# Side-chain changes in a minibinder against a Microbulbifer tail protein

The target was a tail protein from Microbulbifer.

Target sequence: MAGRKLQAIFSHLRSANLVADTKIESFMDDVKVEACSKDLGNGIRVSRVEYRAEIIIEEFIGDSAFVFALVTTWLMEHDSERHHDRVAEPTIEVTPVDKKSVDIEISIPFFESVDLVPDDNGPINYLGENWAVAVVPIDEPNQVAVGDNKDLPTDAPYPNAN

Starting binder sequence: RVVTAEEFEELAKLPPSGDGIEESPEPYSPGDGALSLEVQDGDIIFTVTLIYDPETGEPLLAMVSATKPRPRSPRTFRLIRKAIRYLRRYLASR

A model of the two together, with the target as the first chain:
């Protein structure tokens, strides 16, 4: 499902307990899909998805540099390929609310791939074969998202109905 | 189905369990596992979509599109956030 990187960084920020859950929200914006074709060995990459992740934190009390560090360290560790994808750096805007609190608006461009795996019951017919959409893991120290990886997940629904 | 930003602000004040709130706009389903609401703010119509897991009902992510480039302003982001929160409450009430 597209939006995996947004869901992951949003979960990361929520786990830091920056504000109450009702004061933090996120959404995907400016979604663009580009067709491609790349053989992965056990599947094919059929598209690249570009979007802007918007994250809104209201009434944050504390040093906003902490929020900046959470975002940048997450990106360095979990989205290390953004330089190769020529993805722009995040922007962060801080707006005073009162003497003690600020609103923080985080805009992060992300690039994600849509990969297909063979599946006899898959809903996608392409090149005379049946396929299902694979779940591609986010960059983790012990995993490589290349062909012949035995740990490819296959179960996530893909939200194409926008 | 399109509501104005002012109408939506009034709807966001109401309790989620309406005893026949027939005048409030209902979100629509553009596909399985999605709920959408359209809000007009001036000459821009925002479409806010909440994606959820149809098996569990768990909300997964929100998406926003607009009929023209939207302003990046605190007012606009507050409106979008309120729309997402409304969709989450609507999904939970089903």
């Amino acid at each position: 499902m597209a939006g995996r990187k947004l869901q992951a960084i949003f979960s990361h920020l929520r786990s830091a307990n920056l504000v109450a859950d009702t004061k933090i929200e996120s959404f995907m914006d400016d979604v663009k899909v580009e067709a491609c074709s790349k053989d992965l060995g056990n599947g094919i990459r059929v598209s690249r998805v570009e979007y802007r992740a918007e994250i809104i934190i209201e009434e944050f009390i504390g040093d906003s540099a902490f929020v900046f560090a959470l975002v940048t360290t997450w990106l360095m560790e979990h989205d290390s390929e953004r330089h190769h994808d020529r993805v722009a750096e995040p922007t962060i805007e801080v707006t005073p609310v009162d003497k003690k609190s600020v609103d923080i608006e985080i805009s992060i461009p992300f690039f994600e791939s849509v990969d297909l795996v063979p599946d006899d019951n898959g809903p996608i017919n392409y090149l005379g074969e049946n396929w299902a959409v694979a779940v591609v893991p986010i960059d983790e120290p012990n995993q490589v998202a290349v062909g012949d990886n035995k740990d490819l997940p296959t179960d996530a629904p893909y939200p194409n109905a926008n | 189905r399109v509501v104005t930003a002012e109408e939506f602000e009034e709807l966001a004040k109401l309790p989620p369990s309406g005893d026949g709130i027939e005048e409030s706009p209902e979100p629509y389903s553009p596909g399985d596992g999605a709920l959408s609401l359209e809000v007009q703010d001036g000459d821009i119509i925002f479409t806010v979509t909440l994606i959820y897991d149809p098996e569990t009902g768990e909300p997964l992510l929100a998406m926003v599109s607009a009929t023209k480039p939207r302003p990046r302003s605190p007012r606009t982001f507050r409106l979008i956030r309120k729309a997402i929160r409304y969709l989450r409450r609507y999904l939970a009430s089903r």

All structures and binding effects described here were computed rather than measured, and experiments might show something different.

## 1. E26R+F46L

E26R+F46L improved predicted affinity over the starting binder. Neither binder position, 26 in a loop or 46 in strand 2, made a lasting contact with the target before or after, so the contacts did not explain the gain. The design became the current lead.

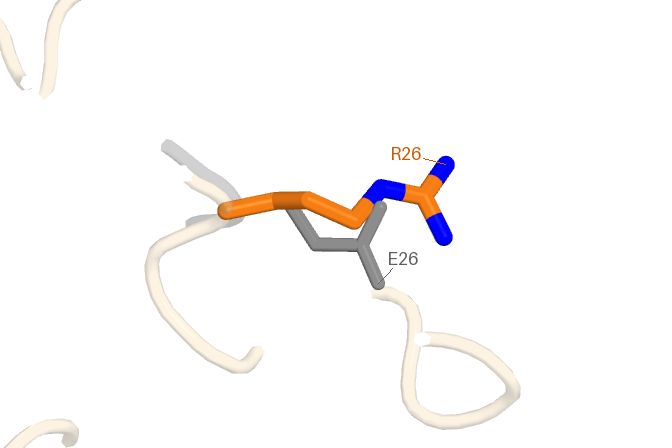
E26R, with no target residue near enough to draw; close-ups show the old side chain in gray, the new one in orange and target residues in blue. Here and below, any dashes link polar atoms that lie close in one sampled model; only those that persist from model to model count as bonds in the text.

## 2. A62F+R88A

With A62F+R88A, the binder was predicted to bind less avidly than the current lead. In strand 3, Phe62 lay against target Phe27 and kept the backbone hydrogen bond to target Met28, as alanine had, so the ring found no new partner. In helix 2, Ala88 gave up the salt bridge from arginine to target Glu25. That lost charge pair was a plausible cause, although the added bulk may also have mattered. Neither change was kept.

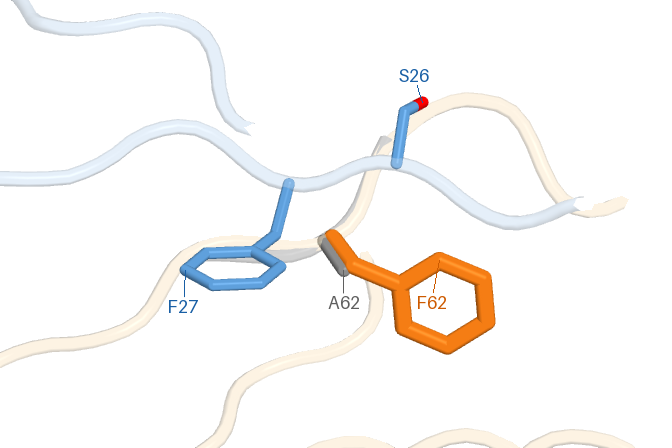
A62F beside target Ser26 and Phe27, with the old binder laid onto the new pose.

## 3. L61E+R72A

The modelled outcome of L61E+R72A was a greatly destabilized complex, and the design was dropped. No reliable binding arrangement emerged. In the current lead, Leu61 in strand 3 had rested against target Leu6 and Met28, and loop residue Arg72 had formed a salt bridge with target Glu54, despite lying near the like charge of target Arg52. Burying a carboxylate among nonpolar side chains is costly and may have compounded the loss of that bridge.

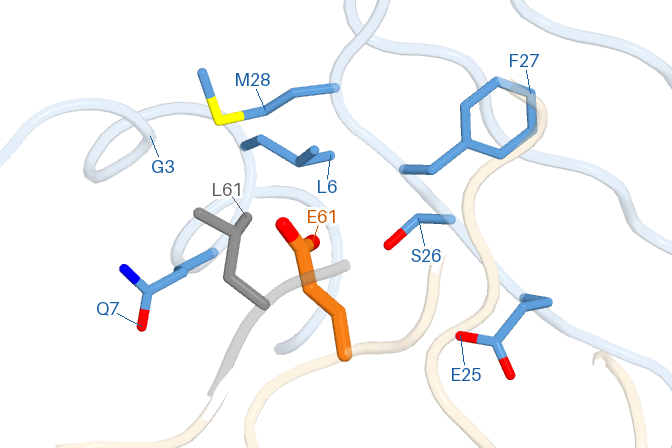
L61E laid onto the earlier pose, with target residues including Leu6, Gln7, Phe27 and Met28.

## 4. L61F+V64A+R72S

For the L61F+V64A+R72S variant, predicted binding was far weaker than that of the current lead. The binder shifted on the target, and its Phe61 met target Gln7 and Met28 but not Leu6. In strand 3, Ala64 kept the backbone bond to target Met28 while offering target Phe27 a smaller side chain. Ser72 lost the salt bridge to target Glu54 and only grazed Arg52. Poorer nonpolar fit and lost charge pairing could both have contributed, and the changes were discarded.

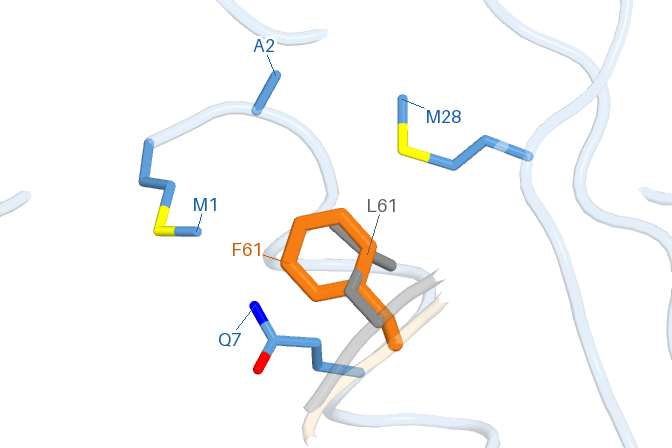
L61F with target Met1, Ala2, Gln7 and Met28, the old binder laid onto the new pose.

## 5. L61M+V64L+I84V

L61M+V64L+I84V weakened predicted affinity. Binder Met61 stayed on target Met28 but exchanged Leu6 for Gly3 and Gln7, while binder Leu64 kept the contacts of valine. In helix 2, the shorter Val84 still reached target Glu25 but no longer Phe27. New packing of binder Arg81 on target Ile56 and binder Arg88 on target Glu25 apparently did not compensate. All three replacements were hydrophobic, which suggested that shape also mattered here. The current lead stood.

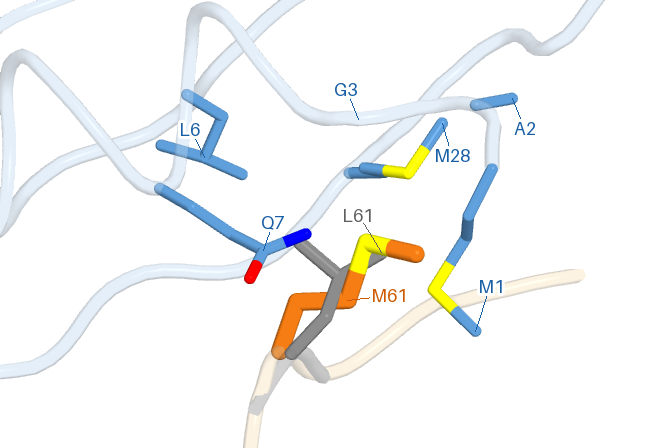
L61M among target Met1, Ala2, Gly3, Leu6, Gln7 and Met28.

## 6. A62P+S73T+F77L

With A62P+S73T+F77L, the binder was expected to bind about as before. Pro62 retained the contacts of alanine, including the backbone bond, and added target Ser26. Loop position 73 had no stable partner as either residue. In helix 2, Phe77 had covered target Phe27, Ile56 and Glu105, whereas Leu77 reached only Glu105. The binder also moved, forming salt bridges from its Arg70 to target Glu54 and from its Arg72 to target Glu105. Gains and losses may have cancelled, and the design was not adopted.

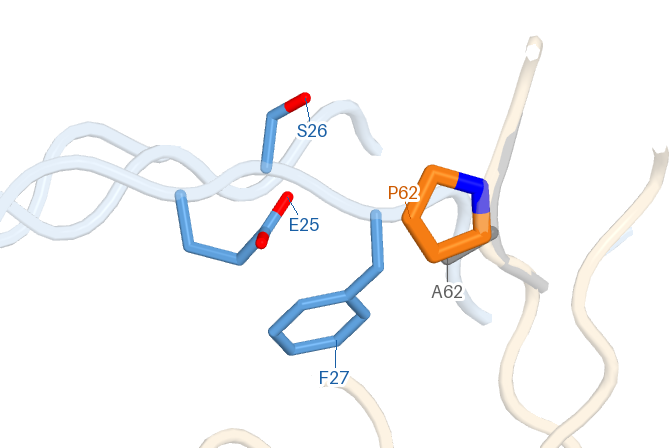
A62P near target Glu25, Ser26 and Phe27, with the old binder laid onto the new pose.

## 7. S65A+P74R+F77L

The computed outcome of S65A+P74R+F77L was a more stable complex. Pro74 in helix 2 had not engaged the target, but Arg74 formed a salt bridge with target Glu105. Binder Leu77 kept target Phe27 and Glu105 while losing Ile56, and position 65 in strand 3 remained without a partner. The new charge pair seemed the likeliest source of the gain, though it was not tested alone. All three changes entered the current lead.

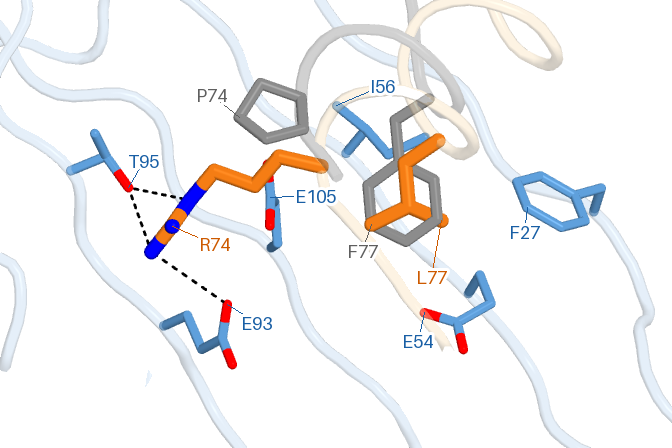
F77L and P74R with target Phe27, Glu54, Ile56, Glu93, Thr95 and Glu105.

## 8. R74K+R85E

The R74K+R85E variant was predicted to bind on par with the current lead. Binder Lys74 preserved the salt bridge to target Glu105, added another to Glu93, and both touched and hydrogen-bonded to Thr95. Further along helix 2, Glu85 lost the hydrogen bond that arginine had donated to the backbone of target Thr22. Either positive residue appeared to suit position 74, although a gain there could have masked a loss at 85. The arginines were retained.

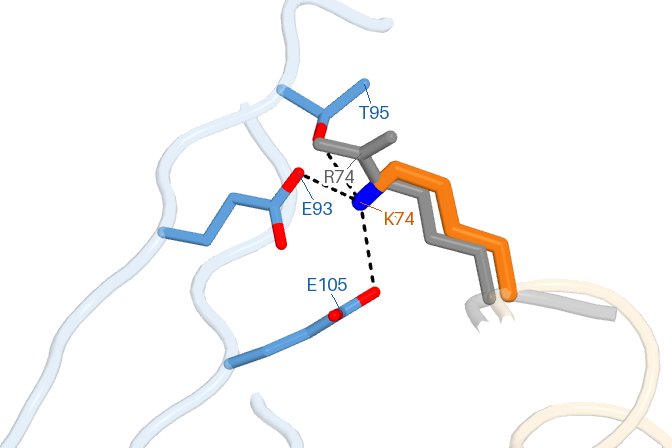
R74K beside target Glu93, Thr95 and Glu105.

## 9. L77M+I84Y

L77M+I84Y sharply weakened predicted affinity and was rejected. The binder could not be placed on the target with confidence. Both original helix 2 residues had bordered target Phe27, with Leu77 also meeting target Glu105 and Ile84 meeting target Glu25. A bulky tyrosine may have crowded this region, or flexible methionine may have fitted it poorly, but there were no dependable new contacts to show which.

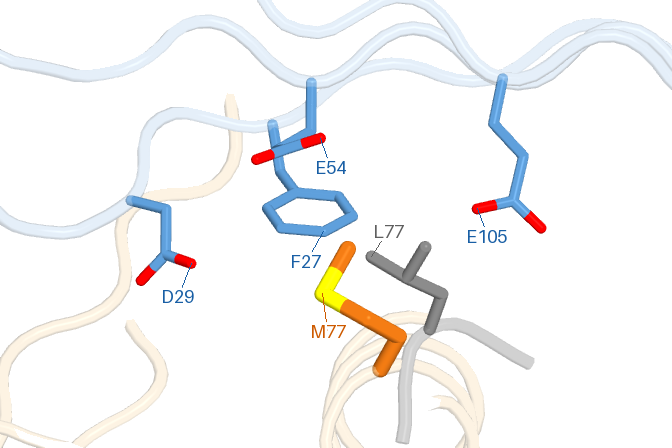
L77M with target Phe27, Asp29, Glu54 and Glu105.

## 10. P25L+M63I

With P25L+M63I, the binder was predicted to bind more avidly. Its loop position 25 had no persistent contact in either form. In strand 3, Ile63 leaned on target Met28 as methionine had, and elsewhere binder Leu77 gained contact with target Glu54. Isoleucine is β-branched and favors strands, so it may have steadied the segment bonded to the target backbone, but the contacts did not establish which change helped. Both were carried into the current lead.

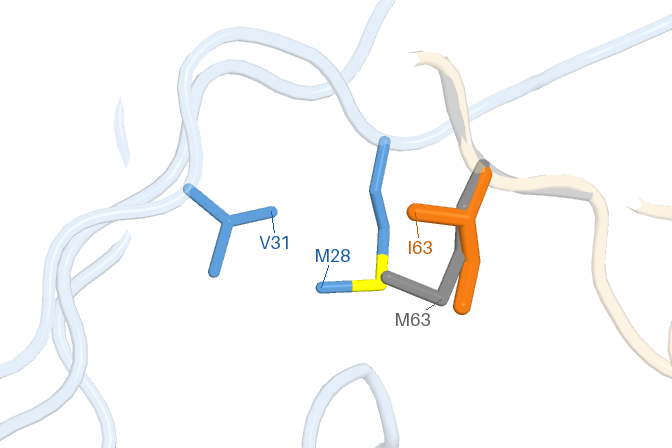
M63I beside target Met28 and Val31.

## 11. I63R+V64G

The predicted outcome of I63R+V64G was a much less stable complex. Binder Arg63 still lay against target Met28, and Gly64 kept its backbone bond to that residue but had no side chain to cover target Phe27. Binder Arg74, which in the current lead also reached target Glu93 and Thr95, lost its bonds to them and gained a salt bridge to target Asp103. Binder Arg72 no longer packed against target Glu54. Lost nonpolar contact and a more flexible strand were plausible causes, and the design was set aside.

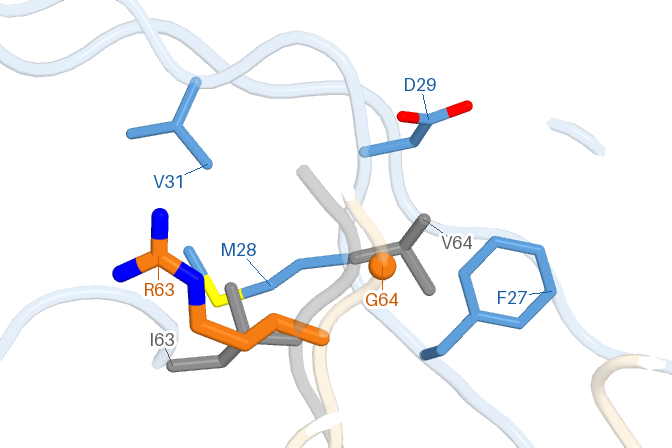
V64G and I63R with target Phe27, Met28, Asp29 and Val31.

## 12. A62E+I80R

For A62E+I80R, computed binding was far weaker than that of the current lead, and no trustworthy complex was obtained. Ala62 in strand 3 and Ile80 in helix 2 had both sat against target Phe27. Charged replacements would have had to shed water to fit around that ring, which probably disfavored binding, though their separate effects were unknown. Neither was kept.

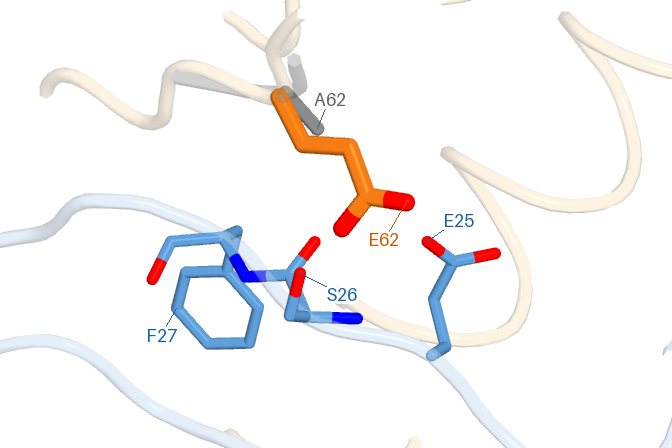
A62E laid onto the earlier pose, beside target Glu25, Ser26 and Phe27.

## 13. L60F+I80V

L60F+I80V left predicted affinity about as it was. In strand 3, Leu60 had only brushed target Gln7, whereas Phe60 packed against both Gln7 and Met1. The smaller Val80 still reached target Phe27. Elsewhere, binder Arg72 gained contact with target Ser107, but binder Leu61 lost target Leu6 and binder Arg70 approached the like charge of target Arg52. The added contacts may thus have been offset, and the current lead was unchanged.

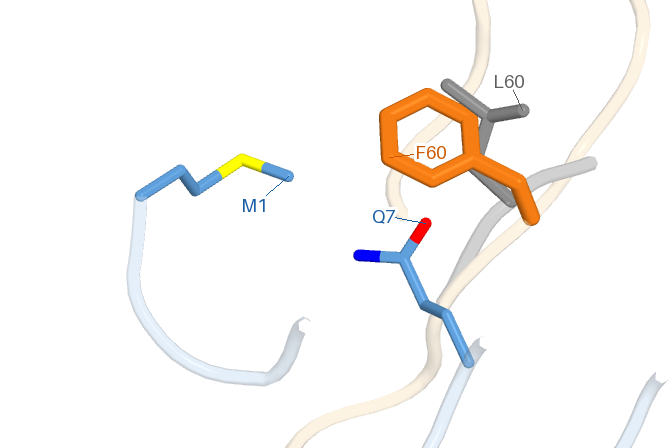
L60F beside target Met1 and Gln7.

## 14. I63F+R74A

With I63F+R74A, the binder was expected to bind less avidly. Its Phe63 remained on target Met28, but Ala74 lost the salt bridges to target Glu93 and Glu105 along with the hydrogen bond and packing at Thr95. Binder Arg72 also stopped packing against target Glu54. The result was consistent with a role for positive charge at position 74, although a cost from Phe63 could not be excluded. Both changes were dropped.

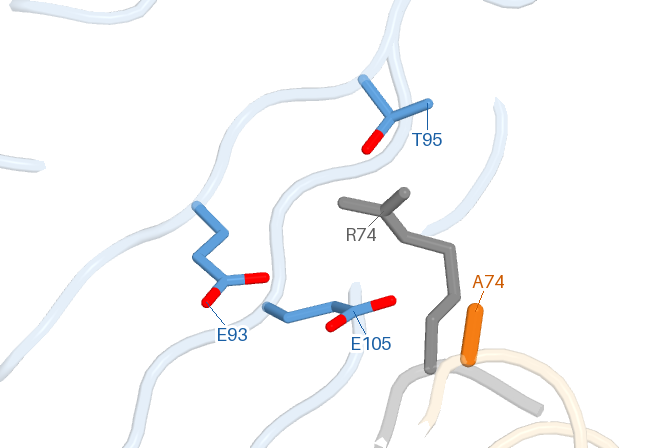
R74A with target Glu93, Thr95 and Glu105.

## 15. E38Q+P54T

The modelled outcome of E38Q+P54T was a complex of about the same stability. One change removed a charge from binder strand 1, and the other replaced a rigid loop proline. Neither position held a lasting target contact before or after, in keeping with the neutral result. The changes were not carried forward.

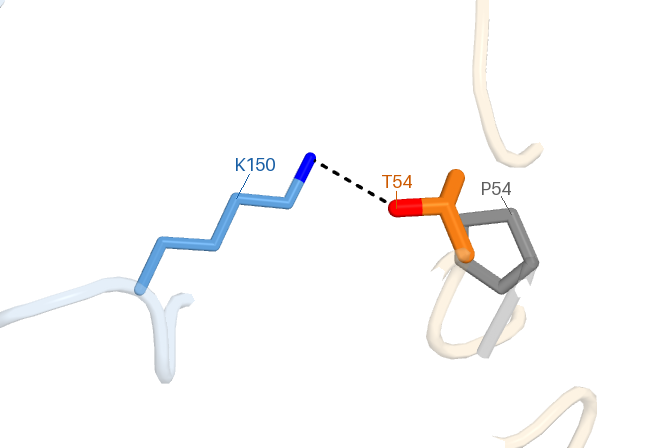
P54T with target Lys150.

## 16. L61A+A62G

Predicted binding of the L61A+A62G variant was far weaker than that of the current lead. There, binder Leu61 had nestled among target Met1, Leu6, Gln7 and Met28, whereas Ala61 scarcely reached Met28. Gly62 kept the backbone bond but lost target Phe27. Binder Leu60 picked up target Met1, while binder Arg72 lost its packing on target Glu54 and binder Arg85 its hydrogen bond to target Thr22. As in design 11, backbone pairing seemed insufficient without side-chain packing around it. The design was discarded.

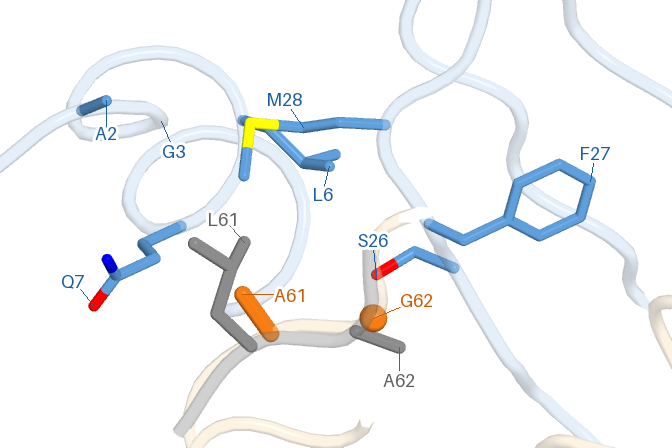
L61A and A62G with target residues including Leu6, Gln7, Phe27 and Met28.

## Final design and target preferences

Design 10 was the best overall and was predicted to bind far better than the starting binder, with a confidently modelled interface. It carried P25L+E26R+F46L+M63I+S65A+P74R+F77L.

Final binder sequence: RVVTAEEFEELAKLPPSGDGIEESLRPYSPGDGALSLEVQDGDIILTVTLIYDPETGEPLLAIVAATKPRPRSRRTLRLIRKAIRYLRRYLASR

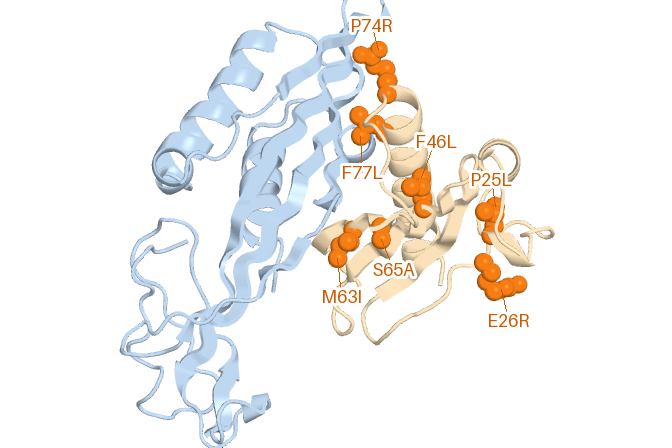
The whole final complex, with the target in pale blue, the binder in pale orange and side chains that differ from the start as orange spheres.

The predictions favored a close-fitting nonpolar center around target Phe27 and Met28. In binder strand 3, this meant leucine at 61, a compact residue such as alanine at 62, isoleucine at 63 and valine at 64, with the backbones of 62 and 64 hydrogen-bonded to target Met28. Helix 2 covered target Phe27 with aliphatic side chains: leucine at 77, isoleucine or valine at 80, and isoleucine at 84.

Around that center, the favored designs set long, positive side chains against the target's acidic residues. Binder Arg70 paired with target Asp29, Arg72 with target Glu54 and Glu93, Arg81 with target Glu58, and Arg88 with target Glu25. Arginine or lysine at binder position 74 engaged target Glu93, Thr95 and Glu105.

The predictions disfavored designs that put charge into the nonpolar center, trimmed its side chains to alanine or glycine, or removed the arginine at 72, 74 or 88 without replacing its charge. Designs with aromatic residues at 61, 62, 63 or 84 also fared worse. Because every design combined several changes, each of these single-position preferences remained an inference.